Redesigning an antibody Fv against a DUF5133 domain-containing protein

The target, a DUF5133 domain-containing protein (residues written without a prefix): MLMAHPAVLKNLIEQYDTLRILHAEDGSPEVQQRMDDVAYTLCVATGTRDVDAALIAARHQLPGARPEDDSLLTTT

The starting Fv (heavy chain H: and light chain L:, each numbered sequentially): VH: EVKLEESGGGLVQPGGSMKLSCVASRFDITYALMNWVRQSPEKGLEWVAQIYPNLLGGATHYAESVKGRFTISRDDSKSSVYLQMNNLRAEDTGIYYCTGGRFKNWGQGTLVTVSA VL: DIVMTQAAPSVPVTPGESVSISCRSSKSLLDKNGIIDLYWFLQRPGQSPQLLIYRVSERASGVPDRFSGSGSGTAFTLRISRVEAEDVGVYYCMQTLDYPYTFGAGTKLELK

Modelled complex:
């Protein structure tokens, strides 16, 4: 699957960040399920194995990302 | 508490059509991949169709045995997934389950019987 | 299509004993990211399938720790320790590496 359009990635990141905060306040099964679904969809949209890798890949695709920022994470 | 509920099954003659519905409550399907799985004594559990979230283009996938005859669709505003089944055959007889959340959530199933 | 084989159609067990249920795939289920999306389900009589295990060994929420999964490549095992009456039903494995997603034929757990 090709990586999704930046606008879709931004939407998914915002939803994930919102749900992570909500989950900290309300750990209900419904909130957890929403968070899990968004995390998995992020993985699908970025071709990655877990949500942490998905967030890194997605943020790299957004405006303002620079290669040297990514290189610091990969070389050190 | 999370609930998927299928409806629309029943008796139909070969060559007929039927539309199944699946309504989610307390389960937001907007970001979920959704599936139909059917079960019969002869074939056991058989995956039928999948639909991706609309924000990923709503891509659909089908088992070869139903491709061209079945259409999966979603309406997130109604928290619903549908399976339009056309040109039904005896081999399509079974219990049809709606499932999502990476197969964590399953409905109770709806029986489809295709018989002359 | 990837064929999922559960060689034993049924397994009798005495309550309190442990049992293992096997599943084999016709090709390696390891994807390019190092993930194996191999699932186990229990279907109790008259009920829909219930997810027990995902990614070979991860227990779904609310599943007792007496259920465990293991395996790699093409060979997978579901282990049930201290079997209880509520464990009666049919156990299915499933893969989601390739379309169509495919299930094993099921292994029925029966109490003696």

All structures and effects described here come from computation, and none was measured in an experiment.

Design 1. The replacements are H:Y31F in CDR-H1 and L:N33H in CDR-L1. The starting Fv has no reliable placement on the target, so neither old residue has contacts we can assign. The new design is expected to be a stronger binder and becomes the parent. H:F31 lies against the target's helical residues L12, Q15, D37 and V38, and its backbone hydrogen-bonds to T41. L:H33 rests against the loop residues T48 and R49, with a backbone hydrogen bond to R49. Losing the tyrosine hydroxyl may make the ring easier to bury beside L12 and V38, but either replacement could account for the gain.

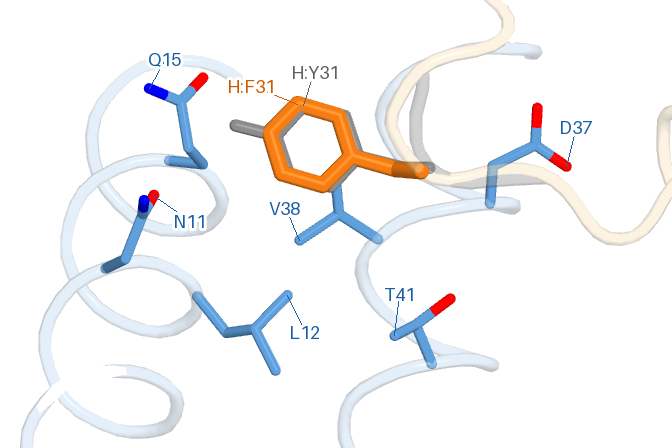
H:Y31F with the old side chain in gray, the new one in orange, and target residues including L12, Q15, V38 and T41 in blue. In every panel, a dashed line is a polar contact in that particular model; the description keeps to bonds found in a majority of the models.

Design 2. H:L55D puts an aspartate in CDR-H2, where the leucine touches V8 and L12 on a target helix. The modelled interaction gets much weaker, and the parent stays. The Fv no longer has a convincing position on the target. A carboxylate is costly to strip of water, and these aliphatic side chains probably offer it nothing in return.

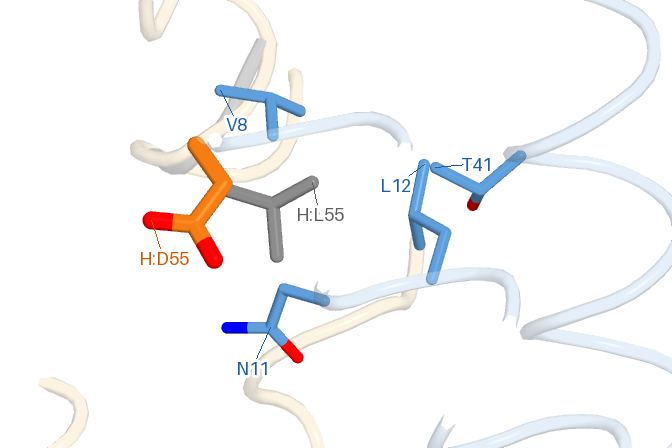
H:L55D, laid onto the earlier design's pose, beside target V8, N11, L12 and T41.

Design 3. H:P53E replaces a CDR-H2 proline that only grazes T41. This is expected to be a much weaker binder, so it is dropped. The pose becomes uncertain, which the proline's slight contact hardly explains. Its ring may hold the loop in shape, or the site may not accept a long, charged side chain.

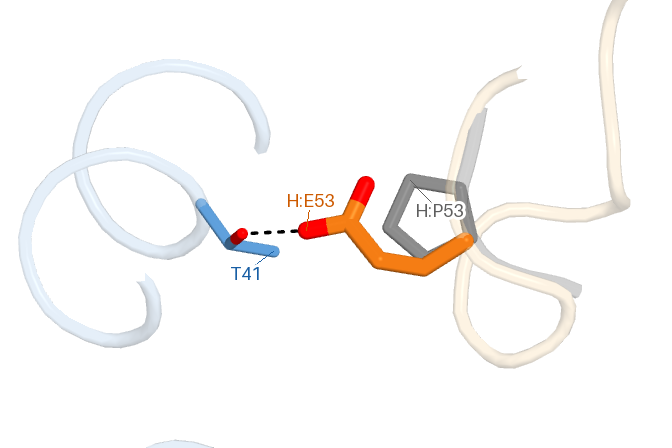
H:P53E beside target T41.

Design 4. H:Y52W in CDR-H2 comes with H:N105Y in CDR-H3. The tyrosine just reaches V44, and the asparagine just reaches Q33. With both replaced, the modelled interaction gets far weaker and neither is kept. No dependable complex emerges. Both side chains grow, so crowding is plausible, though we cannot say at which position.

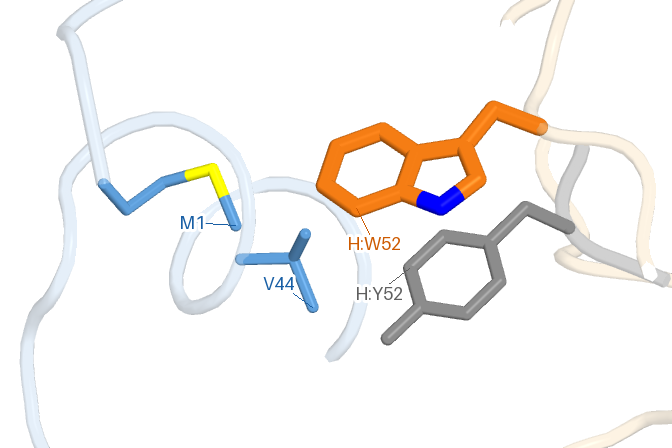
H:Y52W with target M1 and V44.

Design 5. H:L55F trades the leucine lying against V8 and L12 for an aromatic ring. The result is expected to be a far weaker binder, and the leucine stays. The Fv again loses its defined placement. Phenylalanine is amply hydrophobic, so the likely trouble is shape: a broad, rigid ring may not fit where a branched aliphatic chain does.

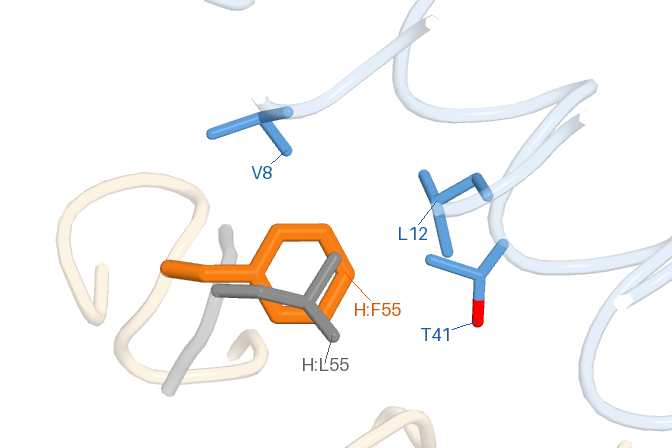
H:L55F beside target V8, L12 and T41.

Design 6. H:F31H in CDR-H1 is paired with H:G57I in CDR-H2. The phenylalanine contacts L12, Q15, D37 and V38 and makes a backbone hydrogen bond to T41, while the glycine has no consistent partner on the target. The modelled interaction gets much weaker, leaving the parent unchanged. There is no trustworthy pose to inspect. A polar imidazole may sit poorly beside L12 and V38, or isoleucine may prevent a loop conformation that glycine allows.

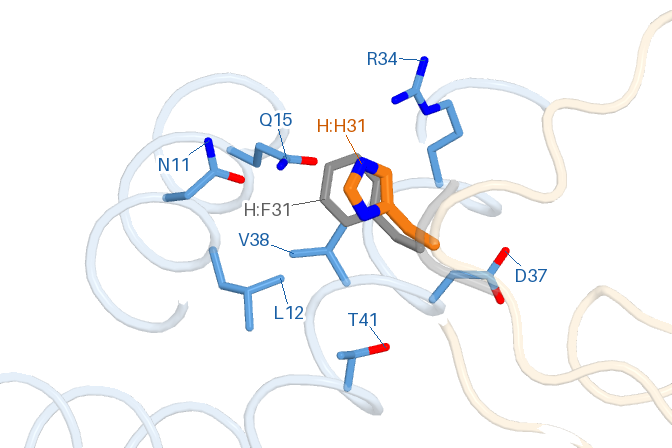
H:F31H among target residues including L12, Q15, D37, V38 and T41.

Design 7. H:L33F changes a CDR-H1 leucine that leans on Y40. This design is expected to be a much stronger binder and takes over as the parent. The phenylalanine keeps Y40 and also reaches T41 and V44, spanning a full turn of the target helix. Across the interface, L:H33 gains a hydrogen bond to the backbone of G47 and loses its contact with T48. The larger ring probably fills space that leucine left empty, burying more nonpolar surface and perhaps adjusting how the whole Fv sits.

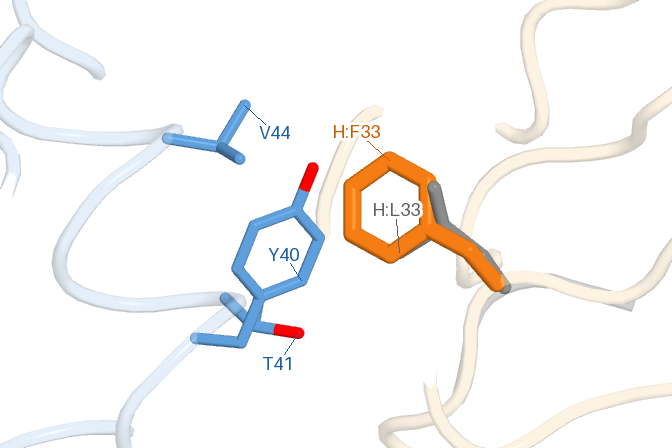
H:L33F with target Y40, T41 and V44.

Design 8. H:L56N replaces the CDR-H2 leucine that lies against T41 and V44. The modelled interaction gets far weaker, and the replacement is discarded. The complex can no longer be placed with confidence. Asparagine is close to leucine in size, which points to polarity as the cause: its amide would face a largely nonpolar surface with little opportunity for hydrogen bonding.

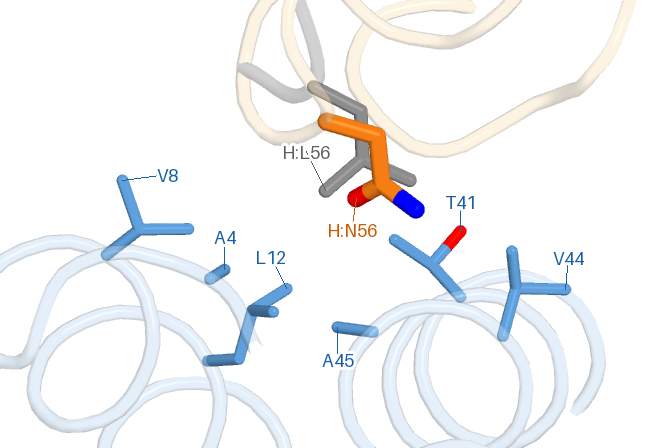
H:L56N near target residues including V8, L12, T41, V44 and A45.

Design 9. H:L55I swaps the leucine touching V8 and L12 for its isomer. The modelled interaction gets stronger, making this the new parent. Isoleucine holds both contacts and adds N11, although H:R26 loses a salt bridge with E30 elsewhere. Branching closer to the backbone seems to suit this helix surface, while avoiding the charge of aspartate and the bulk of phenylalanine.

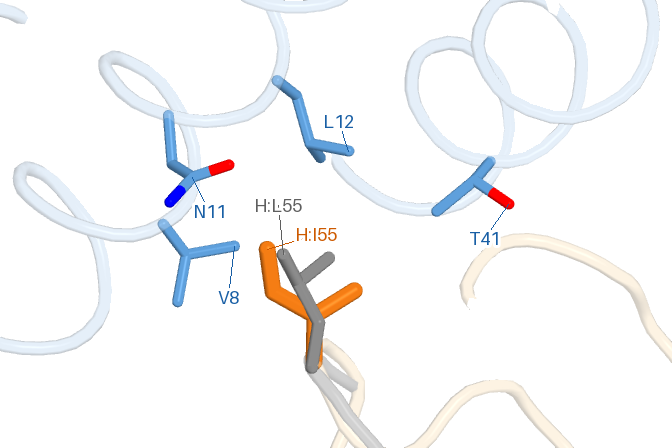
H:L55I with target V8, N11, L12 and T41.

Design 10. H:Y52F removes the hydroxyl from a CDR-H2 tyrosine that has no persistent target contact in the current parent. The modelled interaction is essentially unchanged, and the tyrosine is retained. The phenylalanine only brushes V44, so the hydroxyl appears to matter little.

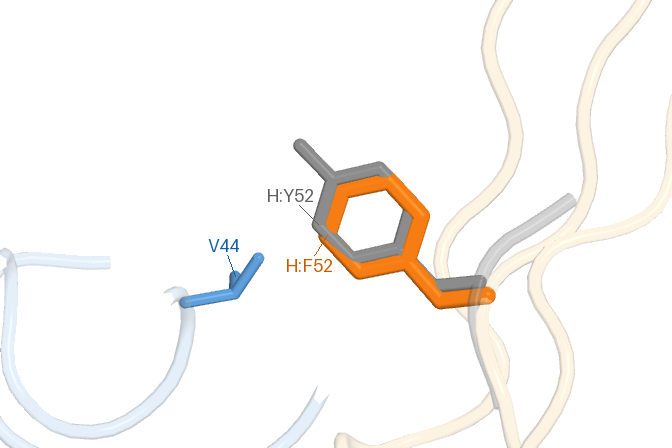
H:Y52F beside target V44.

Design 11. H:R102I in CDR-H3 is combined with L:I35V in CDR-L1. The arginine rests against Y40 and the isoleucine against R49. This is expected to be about as strong a binder as the parent, which remains in place. H:I102 still meets Y40, and L:V35 still meets R49. Unless opposing effects cancel, the contact with Y40 needs no positive charge, and a smaller side chain is enough beside R49.

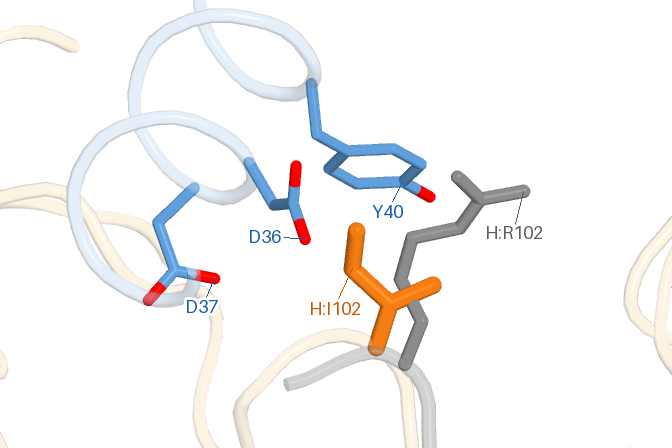
H:R102I with target D36, D37 and Y40.

Design 12. H:R26N shortens and neutralizes a CDR-H1 arginine that now only skims E30. The modelled interaction stays about the same, and the replacement is not carried forward. Asparagine makes a similarly faint contact. With the salt bridge already gone, there was probably little to lose at this edge of the interface.

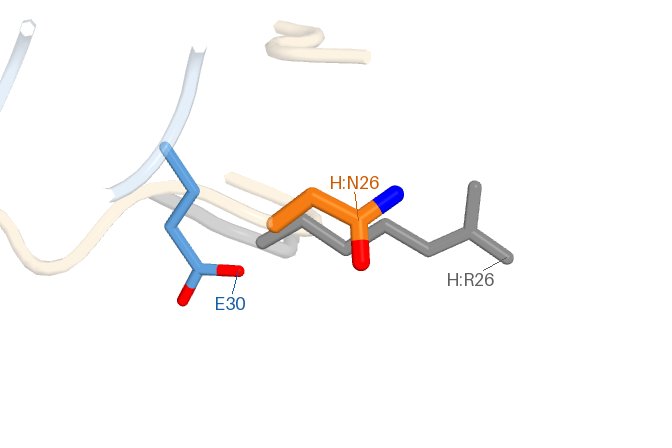
H:R26N near target E30.

Design 13. H:A32H enlarges a CDR-H1 alanine that sits against D37. The design is expected to be a much weaker binder and is set aside. Its position on the target is poorly defined. Histidine can hydrogen-bond to aspartate, but where a methyl group already reaches the helix, there is probably no room for a ring.

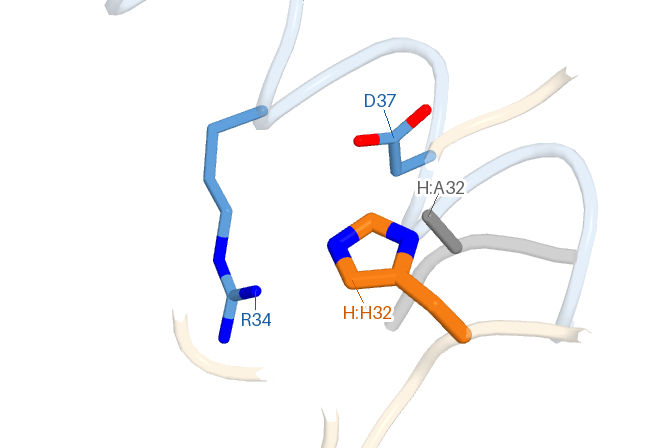
H:A32H beside target R34 and D37.

Design 14. H:I55G removes the side chain that contacts V8, N11 and L12. The modelled interaction gets much weaker, so isoleucine stays. Glycine keeps only a marginal contact with V8. The hydrophobic patch is left largely uncovered, which likely explains the loss, and a more flexible CDR-H2 may add to it.

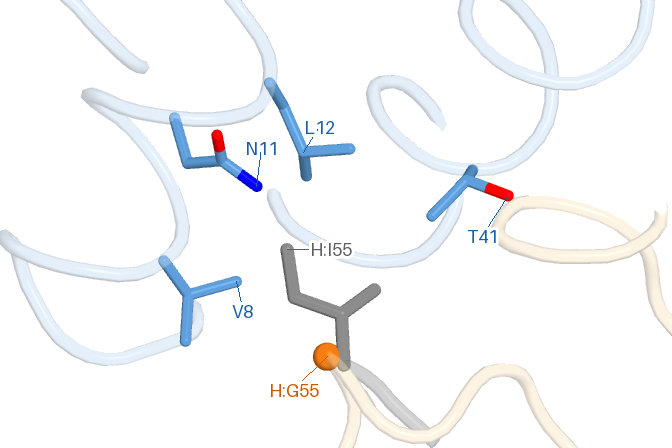
H:I55G with target V8, N11, L12 and T41.

Design 15. H:F27L and H:A32G both reduce side chains in CDR-H1, where the phenylalanine touches Q33 and the alanine touches D37. The pair is expected to give a stronger binder, and it becomes the parent. H:L27 keeps the contact with Q33, H:G32 only grazes D37, and H:P53 now rests against T41. Less bulk may let the heavy chain settle closer to the helix. That would agree with the result for histidine at H:32, but neither replacement was tried alone.

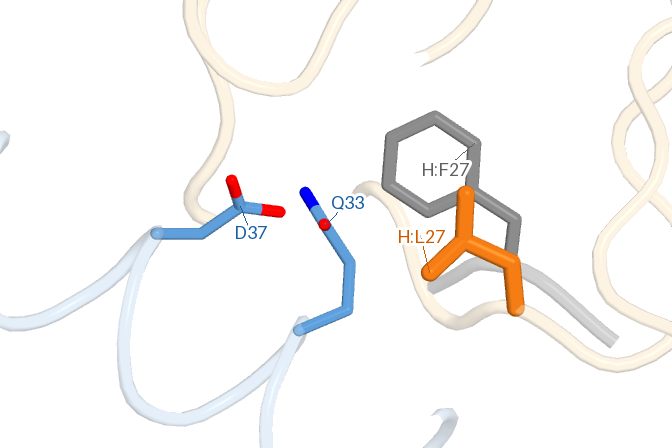
H:F27L with target Q33 and D37.

Design 16. H:I55V takes a carbon off the isoleucine lying against V8, N11 and L12. The modelled interaction holds roughly steady, and the parent is kept. Valine touches those residues and T41 only lightly, while H:F33 loses its contact with T41 and H:K104 its hydrogen bond to Q33. These thinner contacts do not explain the even result. A compact aliphatic side chain branched next to the backbone may simply be sufficient here.

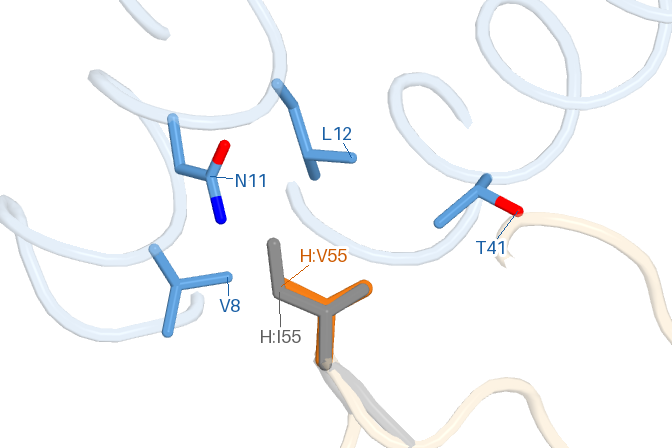
H:I55V with target V8, N11, L12 and T41.

Design 17. H:L27I in CDR-H1 accompanies H:R102E in CDR-H3. The leucine contacts Q33, and the arginine lies against Y40 with its positive charge close to that of R49. The outcome is expected to be a far weaker binder, and neither replacement is kept. H:I27 and H:E102 still touch Q33 and Y40, respectively. H:K104 loses its hydrogen bond to Q33, but design 16 tolerated that loss. Although glutamate removes the like-charge pairing with R49, it may be repelled by the nearby D36 and D37, a problem the neutral isoleucine of design 11 would not have. The altered branching at H:27 could also be responsible.

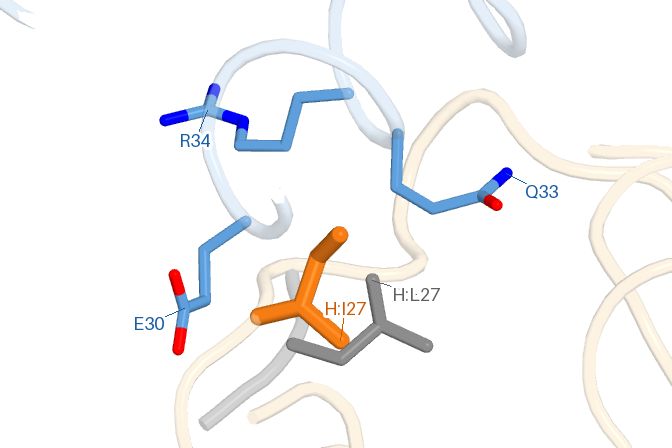
H:L27I near target E30, Q33 and R34.

The best overall is design 15, which carries H:F27L, H:Y31F, H:A32G, H:L33F, H:L55I and L:N33H. It has a confidently modelled interface and is expected to be a much stronger binder than the starting Fv.

Its sequence: VH: EVKLEESGGGLVQPGGSMKLSCVASRLDITFGFMNWVRQSPEKGLEWVAQIYPNILGGATHYAESVKGRFTISRDDSKSSVYLQMNNLRAEDTGIYYCTGGRFKNWGQGTLVTVSA VL: DIVMTQAAPSVPVTPGESVSISCRSSKSLLDKHGIIDLYWFLQRPGQSPQLLIYRVSERASGVPDRFSGSGSGTAFTLRISRVEAEDVGVYYCMQTLDYPYTFGAGTKLELK

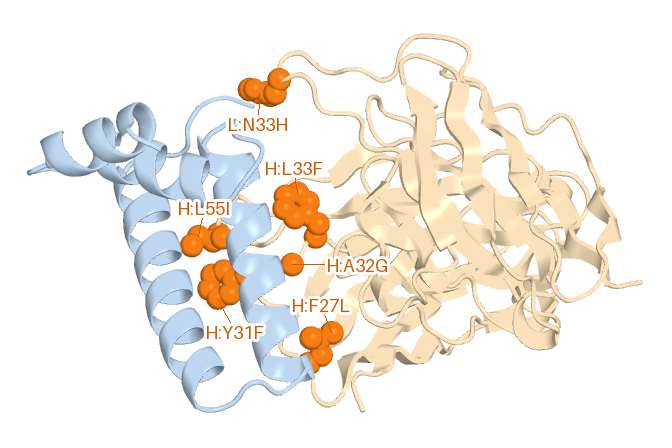
The whole final complex, with the target in pale blue, the binder in pale orange and the side chains that differ from the start as orange spheres.

For this target, the predictions favor a hydrophobic center supplied by CDR-H1 and CDR-H2. H:F31 lies against L12, Q15 and V38, and H:F33 covers Y40, T41 and V44, the latter giving the largest gain from a single replacement. H:55 wants a compact, branched aliphatic side chain for V8, N11 and L12, with isoleucine and valine about equal. Leucine at H:56 and proline at H:53 are worth keeping beside T41, as is a very small residue at H:32 facing D37.

Polar contacts surround this center in the model. H:D28 forms a salt bridge with R34 and H:K104 with D36, while H:K104 and H:N105 hydrogen-bond to Q33. The light chain holds the target's loop, with L:D31 and L:D37 pairing with R49, L:H33 and L:I35 lying against it, and L:H33 and L:R55 bonding to the backbone of G47 and R49, respectively. None of these was tested on its own, so their individual importance is less certain.

The predictions leave some freedom at H:26 and allow tyrosine or phenylalanine at H:52. They argue against aspartate, phenylalanine or glycine at H:55, a polar side chain at H:56, glutamate at H:53 and bulk at H:32. Histidine at H:31, tryptophan at H:52 and glutamate at H:102 also call for caution, though each was seen only alongside another replacement.